Scientist: The site on ferrous iron transport protein A from Ignisphaera aggregans mixes greasy strand residues with charged ones, beside a loop of exposed backbone. How does an antibody Fv cover the nonpolar parts while satisfying the polar ones?

The target is: MASNSSIATLESLARNTKFKIKDIIAGHGLKQRLLQMGFVPGTEGFVVNNTGGHVVVYIRNSQVGISKGIAKKIYVEIV

The starting heavy chain (HC) and light chain (LC) are: VH: QVQLVQSGAEVKKPGASVKVSCKASGYTFTDYRMHWVRQAPGQGLEWMGEIDPEDGVTNYNEKFNTRVTMTRDTSTSTVYMELSSLRSEDTAVYYCVLRKYDDDELLLIYWGQGTTVTVSS VL: DIQLTQSPSFLSASVGDRVTITCSASTSVYDLEWYQQKPGKAPKLLIYTADELYSGVPSRFSGSGSGTEFTLTISSLQPEDFATYYCHQYNPLSSTFGQGTKLEIK

The two are predicted to dock like this:
């Protein structure tokens, strides 16, 4: 197995996992809204909660909740 | 209606370069990345890289990194793939591929018609 | 880089059979796709995000799996399903195709 961390989706991360945003793979409108909410490549955050129907993260000094469907479109590095 | 129209077939000698174009229409050109995929005769599919036409940022397959250059011209909605130092194993059909999403975030994939590049001495 | 290995590389089956093709990834994959390609034509997408049927694809095609193991199933093989099938993964670092599975109809 390679020693490098693989890219993962935000949806796949457990509580307390630290991450860095790599990319958003979505339509133009959704991508723009996520960028405005602070999901900008290079930005770090961590998962506050990933139970139920949504993922809550701490990013850019705010807690932000997003649906699991949207979280599947946000690719991250685990840091 | 999305269309991807590629330039015509090319015959090249080893050591030369080829530049294939892909003209896009029917959507907002800068909203989505364009990919390039090739297929040698009788072989599988091989991803070469992608370009984001908004800012021109590229991401290349390491196999081609030293020989491939992708560019775009937003005024003509055209993406280019240039492969240098051609070898006989670069003989293939080259496709541009668009991965687009509709308003409901459903994936829509469009392939160009393909450009045959033949490298022979 | 992520490697995708398909099994089997070659498969022969009869009309009406249930056919299963697998794709194994060297590390976790989240956007796994299945393509069908007939000779002389560009590939056509069948399945995306592991289990979502692409528009216009017959319901006899289905995908399943997560992590490193994925499956394409054709529930009742038809004569027009003779083709080569590829799995494909995409992430912001790379895109990879499996080596292909050639399906012949007896």
């Amino acid at each position: 197995m390679a020693s490098n961390s693989s890219i993962a989706t935000l949806e796949s991360l457990a509580r307390n996992t630290k991450f860095k945003i790599k990319d958003i793979i979505a339509g133009h409108g959704l991508k723009q809204r996520l960028l405005q909410m602070g999901f900008v490549p290079g930005t770090e955050g961590f998962v506050v909660n990933n139970t139920g129907g949504h993922v809550v993260v701490y990013i850019r000094n705010s807690q932000v909740g997003i649906s699991k469907g949207i979280a599947k479109k946000i690719y991250v590095e685990i840091v | 209606q999305v269309q991807l129209v590629q330039s015509g077939a090319e015959v090249k000698k080893p050591g030369a370069s080829v530049k294939v174009s892909c003209k896009a229409s029917g959507y907002t050109f800068t909203d989505y990345r364009m990919h390039w995929v090739r297929q040698a005769p009788g072989q599988g599919l091989e991803w070469m890289g992608e370009i984001d036409p908004e800012d021109g940022v590229t991401n290349y397959n390491e196999k081609f990194n030293t020989r491939v250059t992708m560019t775009r011209d937003t005024s003509t909605s055209t993406v280019y793939m240039e492969l240098s130092s051609l070898r006989s194993e670069d003989t293939a059909v080259y496709y541009c591929v668009l991965r687009k999403y509709d308003d409901d975030e459903l994936l829509l994939i469009y392939w160009g018609q393909g450009t045959t590049v033949t490298v022979s001495s | 880089d992520i490697q995708l290995t398909q099994s089997p590389s070659f498969l022969s089956a009869s009309v009406g059979d249930r056919v299963t093709i697998t794709c194994s990834a060297s590390t976790s994959v989240y956007d796994l796709e299945w393509y069908q390609q007939k000779p002389g034509k560009a590939p056509k997408l069948l399945i995306y995000t592991a289990d979502e049927l692409y528009s216009g694809v017959p319901s006899r095609f289905s995908g399943s799996g997560s992590g490193t193991e994925f499956t394409l199933t054709i529930s009742s093989l038809q004569p027009e399903d003779f083709a080569t099938y590829y799995c494909h993964q995409y992430n912001p670092l790379s895109s990879t195709f499996g080596q292909g599975t050639k399906l012949e109809i007896k």

Colleague: All structures and binding effects here are model predictions, with no assay behind them. Numbering is sequential along each chain. Each variant is compared with the working design, the best so far, and replaces it only if it does better.

Scientist: HC D31, in CDR-H1, rests against target H28. Does HC D31→N improve binding?

Colleague: No, predicted binding is worse. The model finds no convincing pose, so contacts can't say why. The aspartate stays.

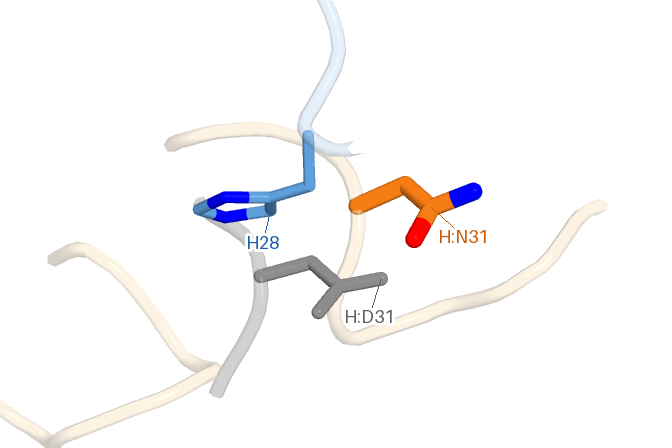
HC D31→N beside target H28, with the old side chain gray, the new one orange and the target blue. Throughout, dashed lines are the polar contacts of just the one model drawn; the text follows the consensus of the predictions, so the two can differ.

Scientist: LC Y30, in CDR-L1, lies across target A8, T9 and S12, and LC L93, in CDR-L3, meets target I7. Characterise LC Y30→H with LC L93→R.

Colleague: Strongly unfavourable in the prediction, with no reliable pose. A smaller ring may cover less surface, and arginine may be repelled by target K22, but I can't separate the two.

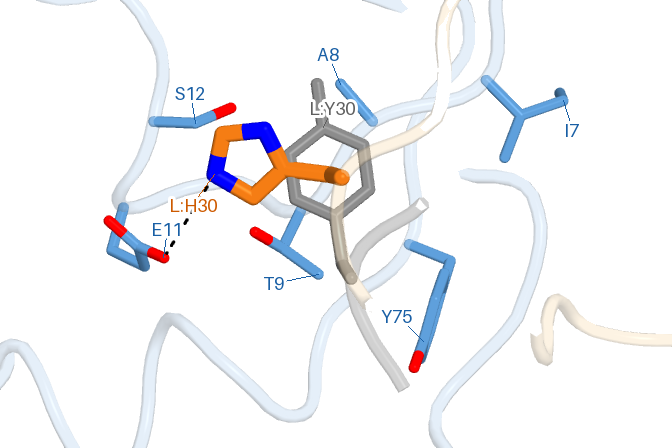
LC Y30→H with target I7, A8, T9, E11, S12 and Y75.

Scientist: How does binding shift if that leucine against target I7 changes alone, as LC L93→E?

Colleague: It shifts sharply upward in the model, and this becomes the working design. Glutamate keeps the I7 contact and forms a salt bridge with target K22, while HC Y32 gains a hydrogen bond to the target H28 backbone. The charge pair might help, but so might simply removing leucine.

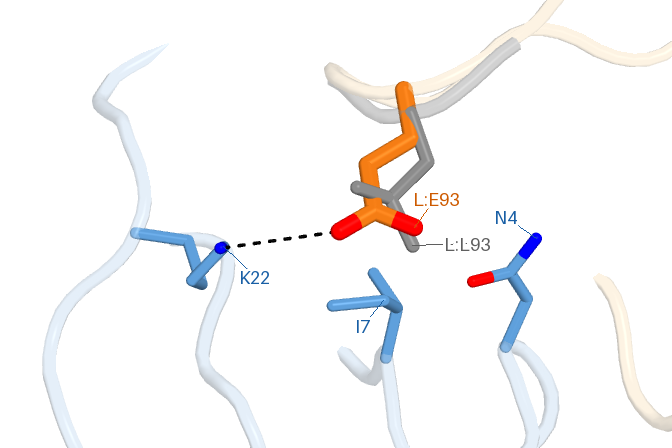
LC L93→E with target N4, I7 and K22.

Scientist: On this new background, HC D31 still touches target H28. Does HC D31→N improve binding here?

Colleague: No, it's predicted to be roughly neutral, so we keep aspartate. The similarly shaped asparagine sits against H28 too. The earlier penalty apparently depends on the rest of the interface.

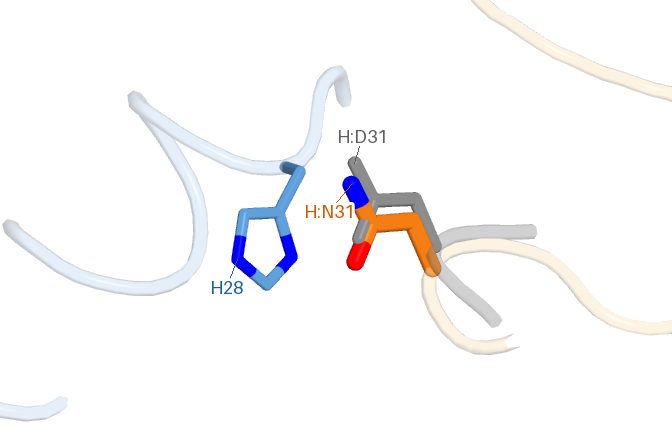
HC D31→N next to target H28.

Scientist: HC Y101, in CDR-H3, covers target I25, A26 and G27. What is the effect of HC Y101→L?

Colleague: Predicted binding suffers badly, and no dependable pose emerges. A flat ring can lie along the backbone that alanine and glycine leave exposed, which branched leucine probably does poorly.

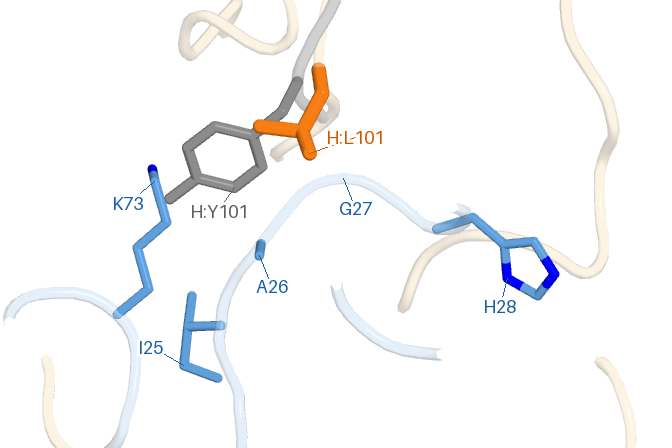
HC Y101→L overlaid on the earlier pose, with target I25, A26, G27, H28 and K73.

Scientist: LC P92, in CDR-L3, nestles against target D23, I25 and Y75. Which way does binding move with LC P92→N?

Colleague: Far downward in the model, which cannot place the antibody with confidence. Proline likely both stiffens the loop and offers a nonpolar surface, and asparagine gives up both properties.

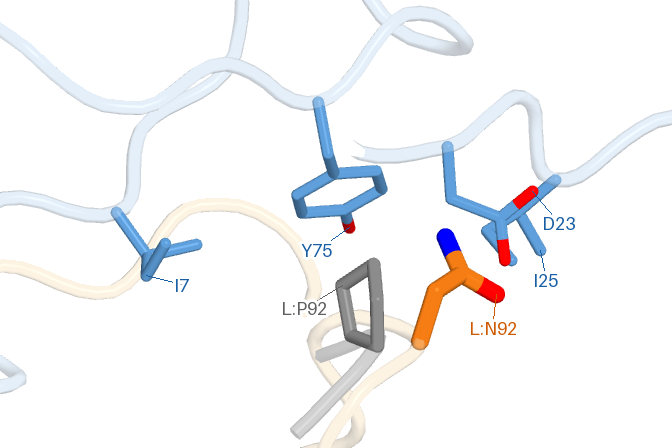
LC P92→N overlaid on the earlier pose, with target I7, D23, I25 and Y75.

Scientist: In the same loop, LC Y90 leans on target I25. Does LC Y90→W help?

Colleague: No, it makes computed binding worse. Tryptophan still meets I25, so the contacts don't explain the loss, though its bulk may fit less comfortably.

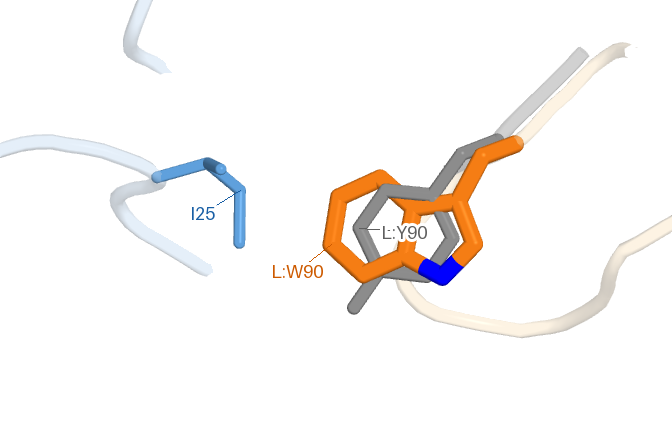
LC Y90→W against target I25.

Scientist: HC R33, in CDR-H1, forms a salt bridge with target D23 and starts out near target K31. LC D31, in CDR-L1, only grazes target Y75. Characterise HC R33→K with LC D31→N.

Colleague: Favourable: predicted binding improves, and both mutations join the working design. Lysine keeps the D23 bridge without the close approach to K31, while asparagine still just brushes Y75. Reduced repulsion between positive charges is plausible, but either mutation could be responsible.

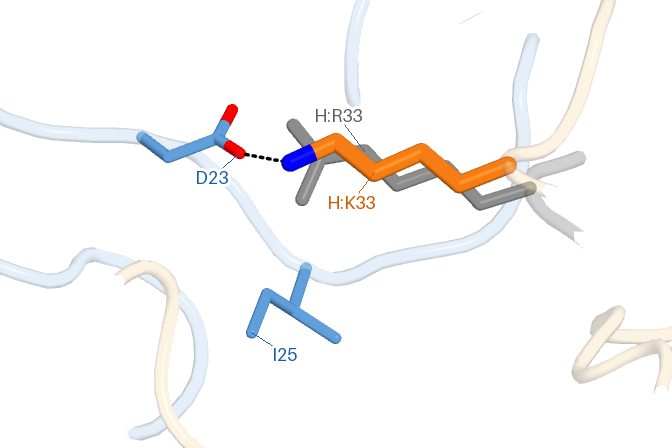
HC R33→K with target D23 and I25.

Scientist: HC E105, in CDR-H3, touches target A26 and L30, hydrogen-bonds to the G27 backbone and pairs with K73. HC Y101 covers target I25 through G27. How does binding shift with HC Y101→F and HC E105→K?

Colleague: Steeply downward, by prediction. Phenylalanine retains the ring's contacts, but lysine finds no lasting hold on the target. I suspect the charge reversal facing target K73, although the lost tyrosine hydroxyl could contribute.

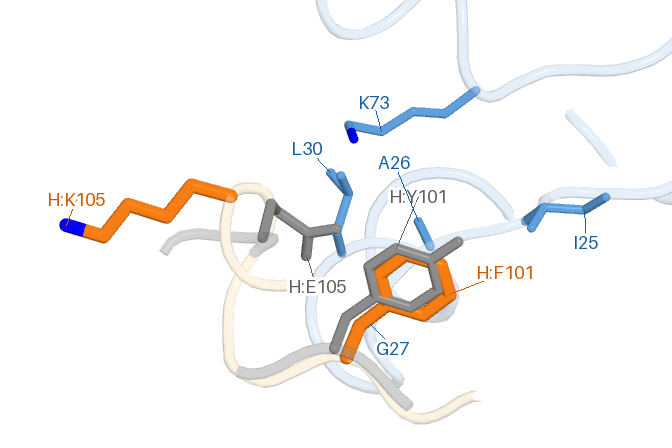
HC E105→K and HC Y101→F with target I25, A26, G27, L30 and K73.

Scientist: LC E93 lies against target I7 and pairs with target K22. Does LC E93→V improve binding?

Colleague: No, it's about neutral in the model, and glutamate stays. Valine keeps the I7 contact and loses the salt bridge, which suggests that the bridge adds little overall. Exposed charge pairs often barely repay the cost of shedding water.

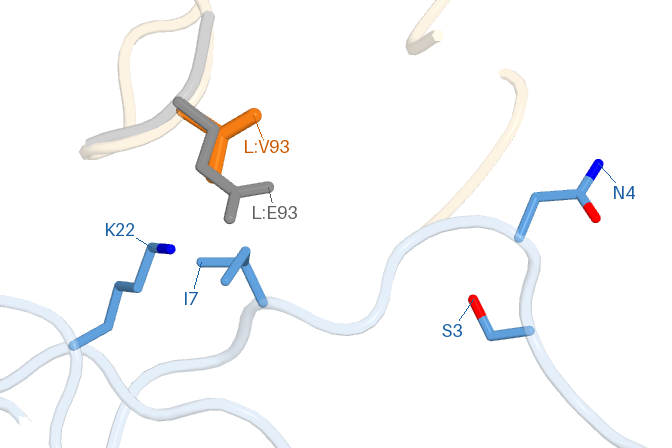
LC E93→V with target S3, N4, I7 and K22.

Scientist: Take HC E105, bonded to target G27 and K73, and LC Y30, over target A8, T9 and S12. What is the effect of HC E105→F with LC Y30→V?

Colleague: Very unfavourable for predicted binding, and the pose is uncertain. Phenylalanine cannot replace the carboxylate's polar bonds, and valine has less reach than tyrosine. Either could account for it.

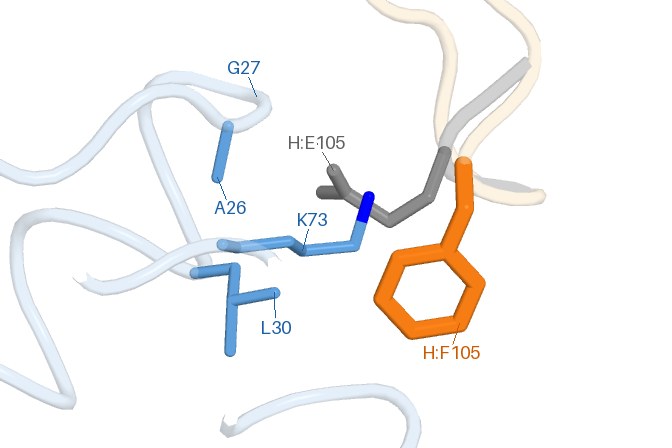
HC E105→F overlaid on the earlier pose, with target A26, G27, L30 and K73.

Scientist: How does binding shift if only that tyrosine over target A8, T9 and S12 changes, as LC Y30→P?

Colleague: Downward, the model says. Proline leaves that patch and touches target Y75, to which LC N31 now hydrogen-bonds. These new contacts apparently don't make up for the tyrosine's fit.

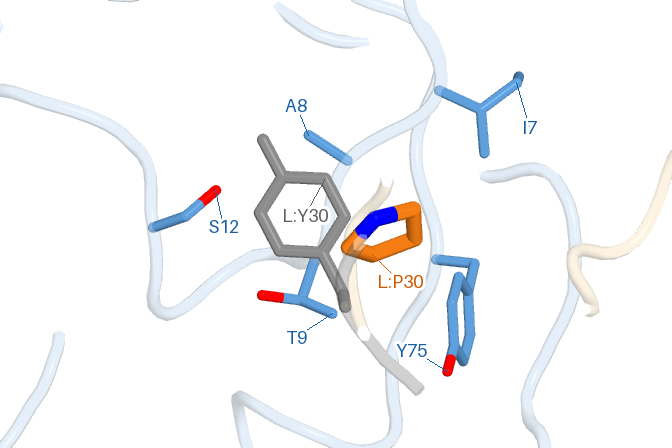
LC Y30→P with target I7, A8, T9, S12 and Y75.

Scientist: Back to LC E93, against target I7 and K22. Does LC E93→S improve binding?

Colleague: No, predicted binding is roughly unchanged, so glutamate remains. Serine hardly reaches either residue. With valine and serine both matching glutamate, the earlier gain may owe more to removing leucine than to adding charge.

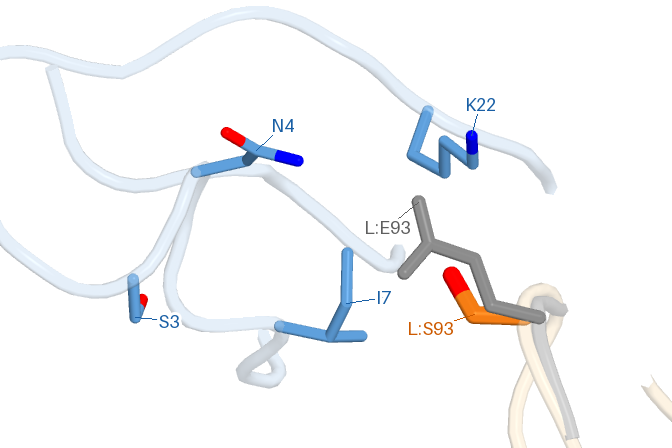
LC E93→S with target S3, N4, I7 and K22.

Scientist: Characterise LC Y30→W, again replacing the ring over target A8, T9 and S12.

Colleague: Unfavourable: modelled binding suffers. Tryptophan covers the same residues, so the contacts offer no explanation. Perhaps the patch suits tyrosine's particular size or hydroxyl.

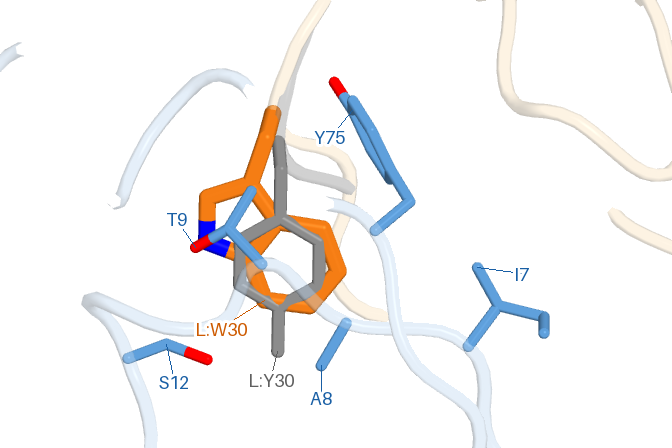
LC Y30→W with target I7, A8, T9, S12 and Y75.

Scientist: With HC Y101 lying along target I25, A26 and G27, how does binding respond to HC Y101→N?

Colleague: It drops heavily in the prediction, and the pose moves. Asparagine hydrogen-bonds to target K73, and new backbone hydrogen bonds link HC D31 to target H28 and LC Y90 to target Y75. But HC Y32 loses its bond to target H28, HC K33 its bridge to target D23, and HC E105 its bond to target G27. The ring seems to position its neighbours too.

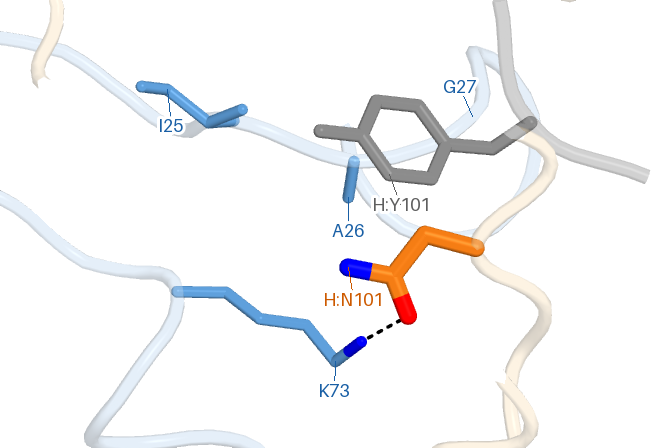
HC Y101→N with target I25, A26, G27 and K73.

Scientist: LC Y90 rests on target I25. Does LC Y90→R improve binding?

Colleague: No, predicted binding is much worse, with no trustworthy pose. A charged, flexible side chain is probably a poor partner for isoleucine. Given the tryptophan result, both size and chemistry may matter.

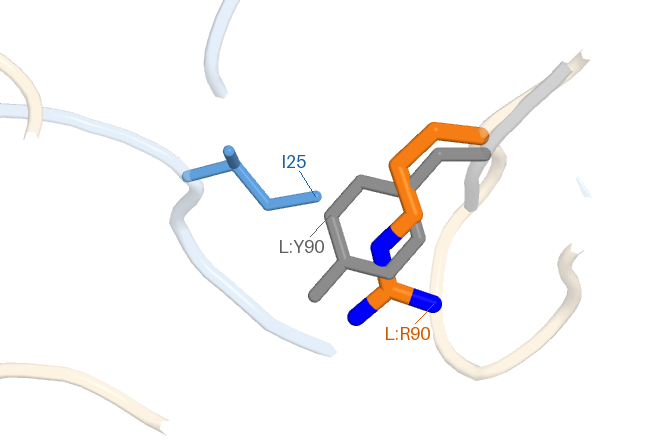
LC Y90→R overlaid on the earlier pose, with target I25.

Scientist: HC D31 now hydrogen-bonds to target H28 as well as touching it, and LC Y30 spans target A8, T9 and S12. Characterise HC D31→S with LC Y30→D.

Colleague: Markedly unfavourable in the model. Serine touches H28 without the hydrogen bond. The new aspartate contacts T9 and bonds to its backbone, but leaves A8 and S12. Lost coverage would fit the other LC Y30 results, though serine may share the blame.

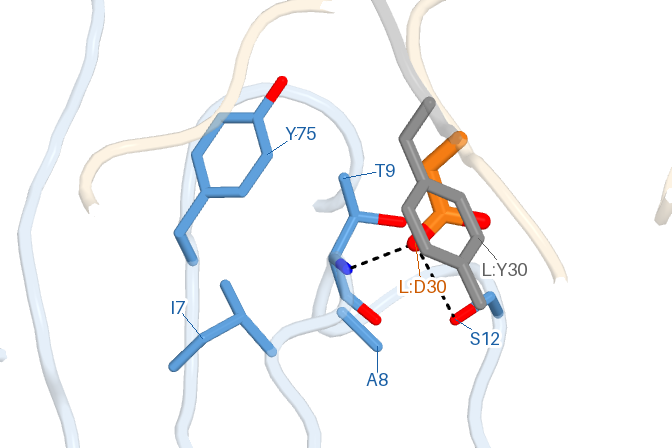
LC Y30→D with target I7, A8, T9, S12 and Y75.

Scientist: HC Y101 covers target I25 through G27, and LC Y30 covers target A8, T9 and S12. How does binding shift with HC Y101→L plus LC Y30→R?

Colleague: Far downward, as computed, and no pose is convincing. The leucine alone was already very costly on an earlier background, so this says little about arginine.

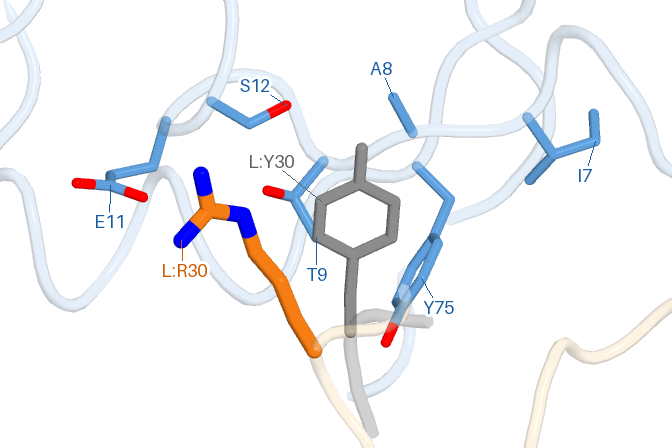
LC Y30→R overlaid on the earlier pose, with target I7, A8, T9, E11, S12 and Y75.

Scientist: Which design comes out best overall?

Colleague: The one carrying LC L93→E, HC R33→K and LC D31→N. It is predicted to bind far better than the start, with a confidently modelled interface.

Its sequences are: VH: QVQLVQSGAEVKKPGASVKVSCKASGYTFTDYKMHWVRQAPGQGLEWMGEIDPEDGVTNYNEKFNTRVTMTRDTSTSTVYMELSSLRSEDTAVYYCVLRKYDDDELLLIYWGQGTTVTVSS VL: DIQLTQSPSFLSASVGDRVTITCSASTSVYNLEWYQQKPGKAPKLLIYTADELYSGVPSRFSGSGSGTEFTLTISSLQPEDFATYYCHQYNPESSTFGQGTKLEIK

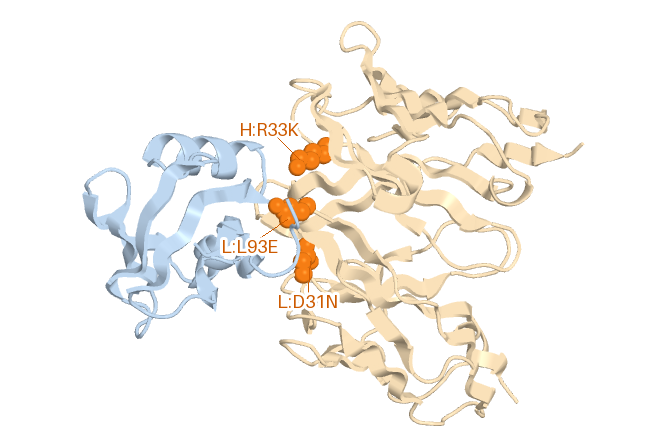
The final complex, with the target pale blue, the antibody pale orange and the side chains that differ from the start as orange spheres.

Scientist: So what does this target want from a binder?

Colleague: The predictions favour tyrosine at HC 101 along target I25 to G27, at LC 90 against target I25, and at LC 30 over target A8, T9 and S12, plus proline at LC 92 against target D23, I25 and Y75. They also favour glutamate at HC 105 facing target K73 and the G27 backbone, and lysine at HC 33 opposite target D23 alongside asparagine at LC 31, although that evidence comes from paired mutations. HC 31, beside target H28, takes aspartate or, depending on background, asparagine. LC 93 is permissive: glutamate, valine and serine fare alike, while leucine is disfavoured.

The models argue against enlarging the LC tyrosines to tryptophan, replacing the HC 101 ring with leucine or asparagine, and putting charge against target I25. Positive charge facing target K73 looks risky too, and a new hydrogen bond is not expected to repay the loss of a well-fitted ring.